Student: A histidine sits midway along one helix of our target, the DUSAM domain-containing protein from Cystobacterineae. How does the starting nanobody meet it?

The target sequence is: MEPRDATLDALWNQLWELEQLVHRGGDLELTGDVRNLLLRAAPTVALGEAEAMAALLSVEGAIELLGKIRARVREGSHRLGNALHRMYRLQEQGKLDEARQQMRDLLSVEVVPLYREIAEGELEKMEGAS

The starting nanobody is: QVQLQESGGGLVQAGGSLRLSCAASGTISNSLAAGWYRQAPGKERELVASIFSSGNTSYADSVKGRFTISRDNAKNTVYLQMNSLKPEDTAVYYCAVIAREGSSTSNVREYWGQGTQVTVSS

Backbone model:
């Protein structure tokens, strides 16, 4: 029997729910399900397995890991959203080199694989225009 | 896959308030960003407020403290609360959403509403 497919959106939503529990003062139980969730989530924001496993030795470490993962998603989405807003307006103005630069600047600092893939895809779309 | 419909524009006296709504035909909880742009006659379209998938917001300097963007994911709606309106805020206001074309894809698109007129009389 194959495992159920999980989308990235579903995984990140589970992390958001867990973060809300912690922020409301709830106790985080480091169950097998929570451990598996955090281990599956860490690579989605470019955190290594060794770092994740070390964090999961304690409840305090698990809370820190959750916070790191959530911060990378939050900060990355903000950077990408702003860069996309700027890129689209520059494209409308015919300033294609400047639009490409928005994606290159993002790629110089972004670590989240999905956000990098989006930026690379937009850059590839613009490389075909001349 | 997202269709956007703005509402809530109109004529208002300086100092007054309006609330714009942008109803989406698809789930906007998966959007990367949603925002409100405005364009006054003879001027370039300007981004005035953004809300990101994280819930973070960003504002143009000219509207900070007066405008508030928010989102209701259950209603698939983005709002712009505009307080302390000035004649300089007169413009057509457009809703825009940047969204992935699926939960497993890295392709994104920008979707636009048709615009709603806001007129602030002195």
């Amino acid at each position: 029997m194959e495992p159920r497919d999980a989308t990235l959106d579903a995984l990140w939503n589970q992390l958001w729910e867990l973060e809300q529990l912690v922020h409301r003062g709830g106790d985080l139980e480091l169950t097998g399900d929570v451990r598996n969730l955090l281990l599956r989530a860490a690579p989605t924001v470019a955190l290594g397995e060794a770092e994740a496993m070390a964090a999961l030795l304690s409840v305090e470490g698990a809370i820190e890991l959750l916070g790191k993962i959530r911060a990378r998603v939050r900060e990355g989405s903000h950077r990408l959203g702003n860069a996309l807003h700027r890129m689209y307006r520059l494209q409308e103005q015919g300033k294609l080199d400047e639009a490409r630069q928005q994606m290159r600047d993002l790629l110089s600092v972004e670590v989240v694989p999905l956000y990098r893939e989006i930026a690379e895809g937009e850059l590839e779309k613009m490389e075909g225009a001349s | 896959q997202v269709q956007l419909q703005e509402s809530g524009g109109g004529l208002v006296q300086a100092g007054g308030s309006l609330r714009l709504s942008c109803a989406a035909s698809g789930t906007i909880s998966n959007s990367l960003a949603a925002g409100w742009y405005r364009q006054a006659p003879g001027k370039e379209r300007e981004l005035v407020a953004s809300i990101f998938s994280s819930g973070n917001t960003s504002y143009a300097d000219s509207v900070k403290g007066r405008f508030t963007i928010s989102r209701d994911n259950a209603k698939n709606t983005v709002y712009l609360q505009m307080n302390s309106l000035k004649p300089e805020d007169t413009a057509v206001y457009y809703c825009a959403v940047i969204a992935r074309e699926g939960s497993s894809t890295s392709n994104v698109r920008e979707y636009w509403g048709q615009g709603t007129q806001v007129t602030v009389s002195s």

Tutor: All structures and binding effects here are computed, not measured. Numbering is sequential along each chain, rather than by an antibody scheme. That histidine, target H85, hydrogen-bonds to binder Y37 and S50, while the CDR loops spread over the helices around it.

Student: The first step is F52Y/S106T. F52 in CDR2 lies against target H78, G81 and N82, and S106 in CDR3 against E117 and I118. What happens?

Tutor: Predicted binding is improved, making this the running best. Y52 keeps the ring's contacts and adds a hydrogen bond to N82, while T106 touches I118. Framework E44 also bonds to target Q93. The tyrosine hydroxyl plausibly helps, but the substitutions aren't separated.

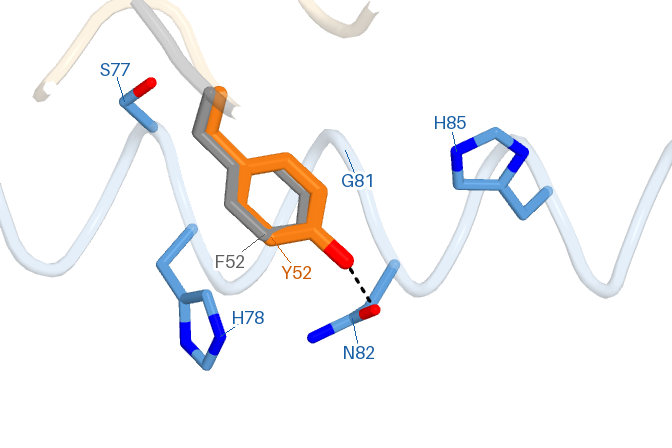
F52Y near target H78, G81 and N82, with the old side chain gray, the new one orange and target residues blue. The close-ups each come from a single predicted structure, whose polar contacts are dashed; a bond that most other predictions lack is treated as absent in the text.

Student: What about S54D/T106V? S54 in CDR2 rests on target R74, and T106 on I118.

Tutor: The pair is expected to reduce affinity. D54 meets R74 without forming a salt bridge, and V106 touches E117 and I118. The contacts offer no clear explanation.

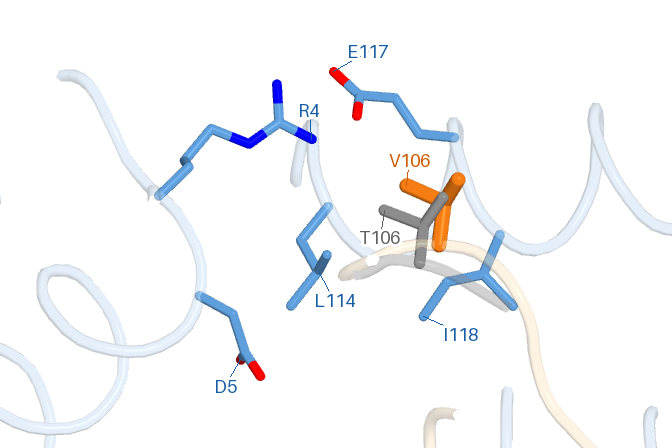
T106V with target L114, E117 and I118.

Student: And S103G, where the CDR3 serine only grazes target D5 and A6?

Tutor: Predicted binding is essentially unchanged, so S103 stays. Glycine makes no lasting contact and the E44 bond disappears, suggesting that neither contact matters much.

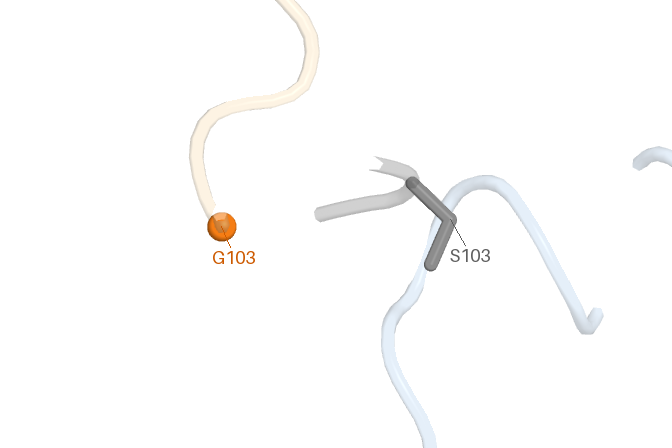
S103G with the old binder overlaid on the new pose and no target residue near enough to draw.

Student: L32F/T106Y brings in two rings. L32 in CDR1 sits against target L80 and I118, which T106 also touches.

Tutor: That is computed to be strongly unfavorable. F32 adds contacts with S77 and Y115, and Y106 bonds to R4, but binder S50 and S53 lose hydrogen bonds to H85 and S77. The extra bulk may shift the nanobody off its seat.

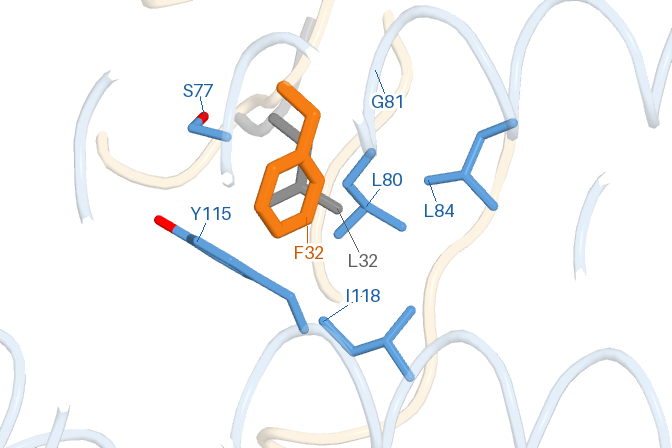
L32F among target S77, L80, Y115 and I118.

Student: How does S103K/T106I fare, replacing the light touch on target D5 and A6 and the contact with I118?

Tutor: Expected affinity is about the same, and neither is kept. K103 finds no stable partner, I106 still meets I118, and binder T105 reaches D5. Both positions seem tolerant.

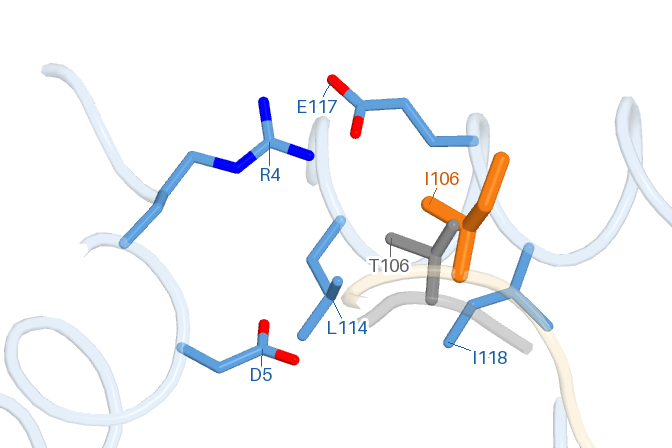
T106I with target L114, E117 and I118.

Student: Next is L32G/E110D. L32 covers target L80 and I118; E110 in CDR3 lies on Y88 and forms a salt bridge with R89, close to the like-charged E92.

Tutor: This variant is much less likely to bind, by the model, and has no reliable pose. Glycine removes a hydrophobic side chain and aspartate shortens the acid's reach; either could be responsible.

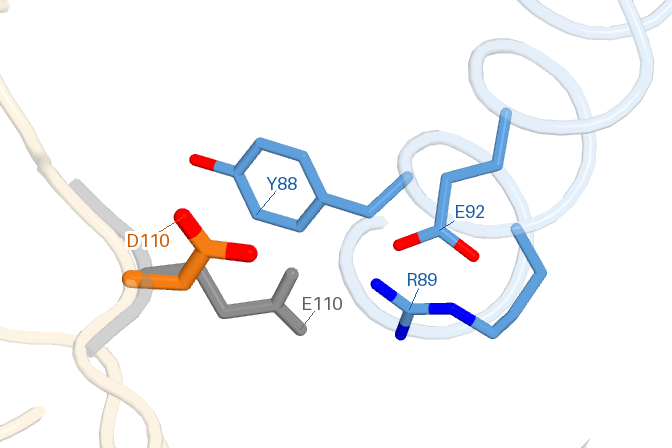
E110D, overlaid on the earlier design's pose, with target Y88, R89 and E92.

Student: R100N/S103R moves an arginine along CDR3. R100 pairs with target D9, while S103 skims D5 and A6.

Tutor: Predicted binding is sharply reduced. N100 has no persistent contact, and R103 only brushes D5. Since position 103 tolerates other residues, losing R100 beside this acidic patch is the likelier cause.

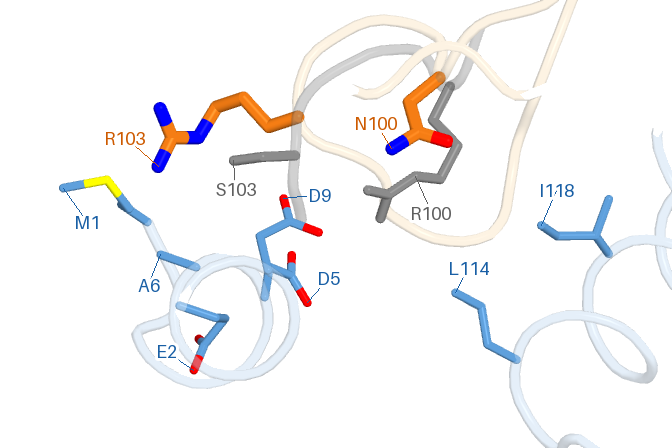
R100N/S103R with target D5, A6 and D9.

Student: What of N56S/V108W? N56 in CDR2 lightly touches target R74 and H78, and V108 in CDR3 contacts I118 and E122.

Tutor: It is computed to be unfavorable. S56 rests on R74, and W108 keeps I118 but loses E122. Target S77 trades its bonds with binder S53 for one with S54. Tryptophan may be too large here, though it isn't tested alone.

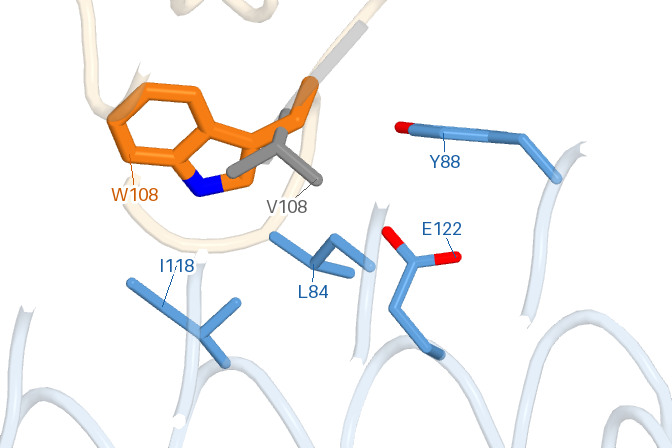
V108W with target Y88, I118 and E122.

Student: In I98L/S103G, I98 of CDR3 nestles against target L84, H85 and Y88, and S103 is at the fringe, by D5 and A6.

Tutor: Expected affinity falls steeply. L98 has the same neighbors, yet the bond from binder S50 to H85 goes, as does V108's contact with E122. S103G alone is neutral, which points to leucine: isoleucine's branching probably fits better.

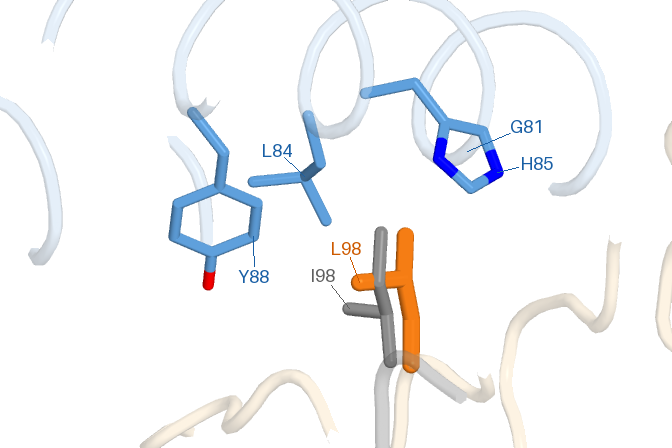
I98L against target L84, H85 and Y88.

Student: And Y52L/I98T? Y52 covers target H78 and G81 and bonds to N82; I98 meets L84, H85 and Y88.

Tutor: The model makes binding far less likely and gives no dependable pose. Shrinking both side chains presumably strips away central packing, though their shares are unknown.

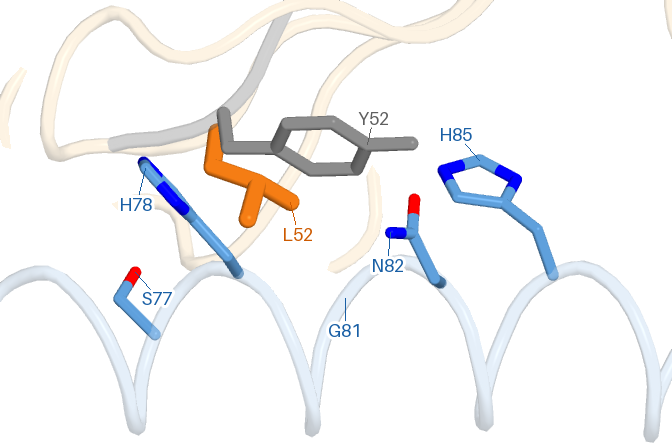
Y52L with target H78, G81 and N82.

Student: What does T106F do alone, in place of threonine on target I118?

Tutor: It is computed to be roughly neutral, so T106 stays. F106 lies on L114 and E117 instead. A ring evidently fits, which casts more suspicion on L32F in the earlier pair.

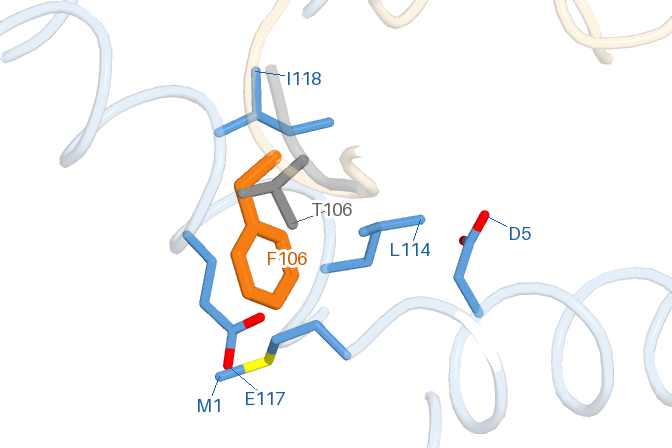
T106F with target L114, E117 and I118.

Student: S54Q lengthens the side chain resting on target R74. What follows?

Tutor: It is expected to enhance affinity and becomes the running best. Q54 hydrogen-bonds to R70 and lies along V73 and R74. That longer reach apparently outweighs the loss of binder S53's bonds to S77.

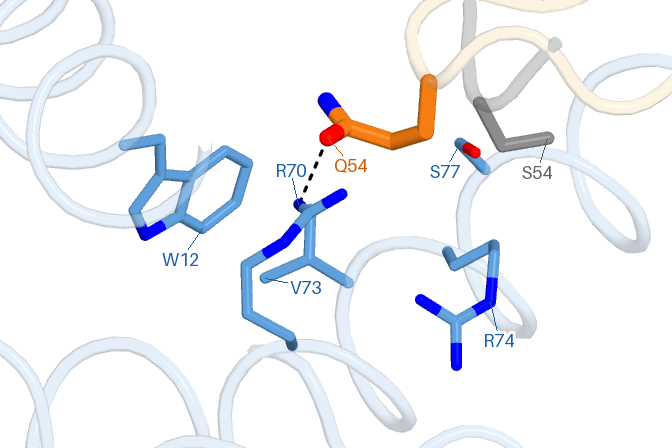
S54Q with target R70, V73 and R74.

Student: A33N alters a CDR1 alanine that touches target H85.

Tutor: Predicted binding is reduced. N33 bonds to H85, but binder S50 stops doing so. The exchange probably crowds an arrangement that already satisfies the histidine.

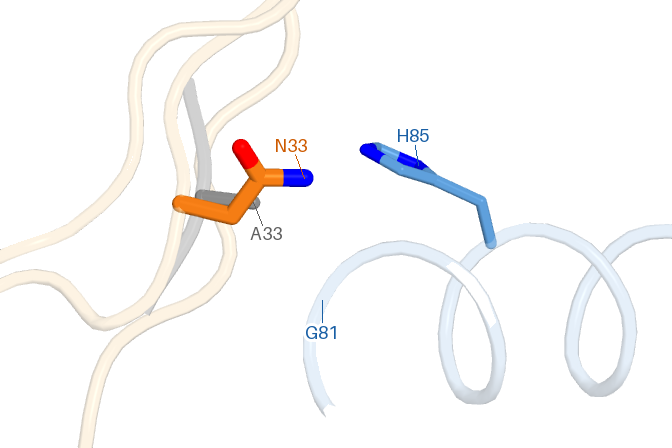
A33N with target G81 and H85.

Student: How about Y52T/T106V? Y52 spans target H78, G81 and N82, and T106 now touches E117 and I118.

Tutor: This design is less likely to bind, by the model. T52 bonds to S77 but gives up the ring's contacts, V106 keeps only E117, and binder A33 and S50 lose their contact and bond with H85. I suspect the missing ring, although valine may contribute.

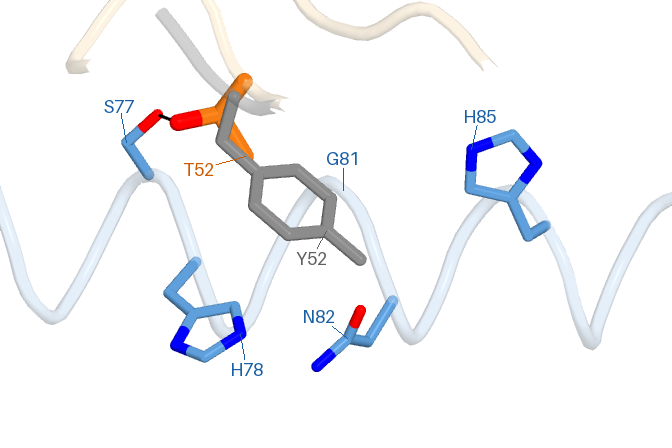
Y52T with target S77, H78, G81 and N82.

Student: Now N56L/V108T. N56 lies on target R74 and H78; V108 contacts I118 and E122, with a backbone bond to K125.

Tutor: The pair is computed to be favorable and becomes the running best. L56 keeps the same partners, while T108 adds hydrogen bonds to Y88 and E122. Binder R109's backbone also bonds to Y88, although R100 loses its salt bridge with D9. A hydroxyl seems to suit this polar spot, but leucine may share the credit.

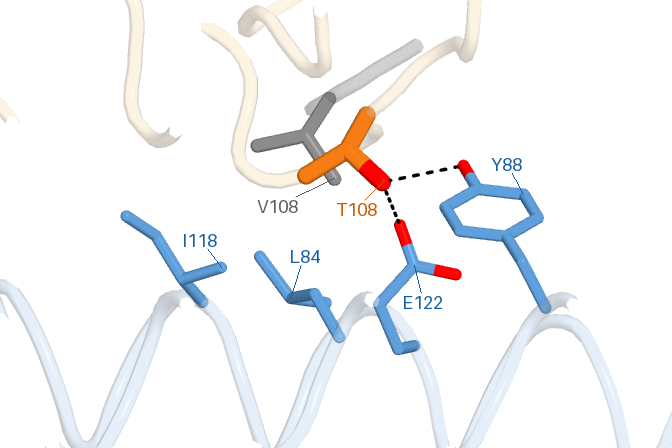
V108T with target Y88, I118 and E122.

Student: Y52R replaces the ring over target H78, G81 and N82 with a charged chain.

Tutor: Predicted binding is greatly reduced, even though R52 hydrogen-bonds to H78 and N82. A flat ring probably covers the space above G81 better than flexible arginine, whose charge has no acidic partner there.

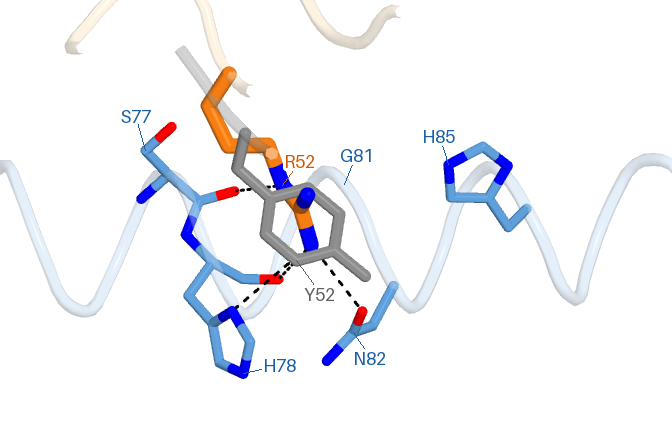
Y52R with target H78, G81 and N82.

Student: And L56F/I98M? L56 rests on target R74 and H78, and I98 on L84, H85 and Y88.

Tutor: It is expected to reduce affinity substantially. F56 leaves H78 for R70 and V73, and M98 extends to G81, while binder A33 and S50 no longer pack against H85. Either replacement might disturb the central fit.

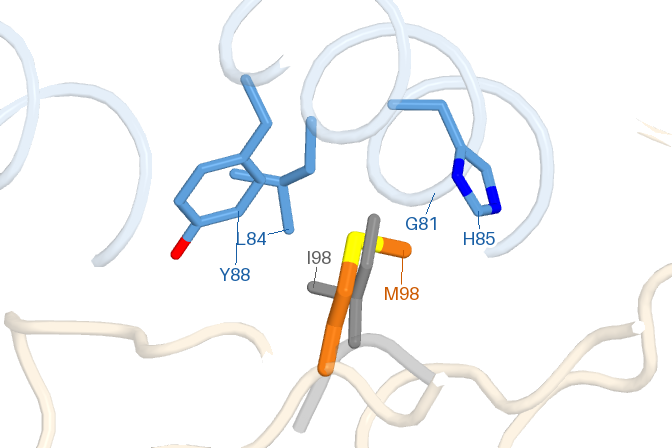
I98M with target G81, L84, H85 and Y88.

Student: Which design is best overall?

Tutor: The one carrying F52Y/S54Q/N56L/S106T/V108T. Its predicted binding is greatly improved over the start, and its modelled interface is confident.

Its sequence is: QVQLQESGGGLVQAGGSLRLSCAASGTISNSLAAGWYRQAPGKERELVASIYSQGLTSYADSVKGRFTISRDNAKNTVYLQMNSLKPEDTAVYYCAVIAREGSSTTNTREYWGQGTQVTVSS

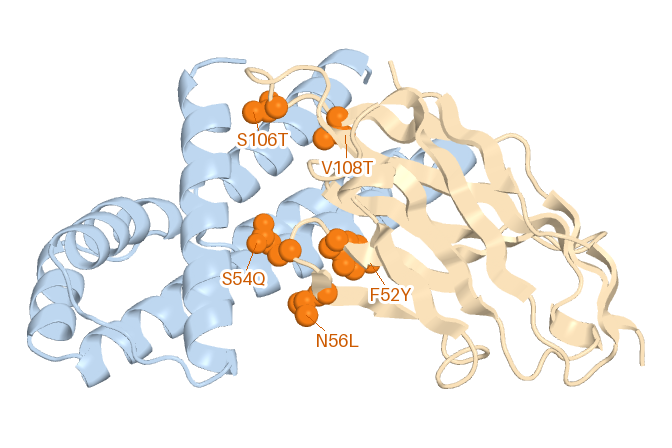
The final complex, with the target pale blue, the binder pale orange and side chains that differ from the start as orange spheres.

Student: So what does this target want from a binder?

Tutor: The predictions favor a snug center around target H85: small A33, hydrogen bonds from Y37 and S50, and branched I98. Beside it, they favor an aromatic Y52 over target G81 and a medium hydrophobic L32 against L84 and I118.

Farther out, they favor Q54 reaching target R70, L56 on R74 and H78, and T108 bonding to Y88 and E122. Charges pair up too: binder E110 with target R89, and binder R100 with the acidic patch, finally at D5. Positions 103 and 106 appear permissive.

The predictions argue against resizing L32, reshaping I98, enlarging A33, or removing R100 or the ring at 52, though much of that evidence comes from paired substitutions. An added hydrogen bond seems a poor trade when it disturbs the central packing.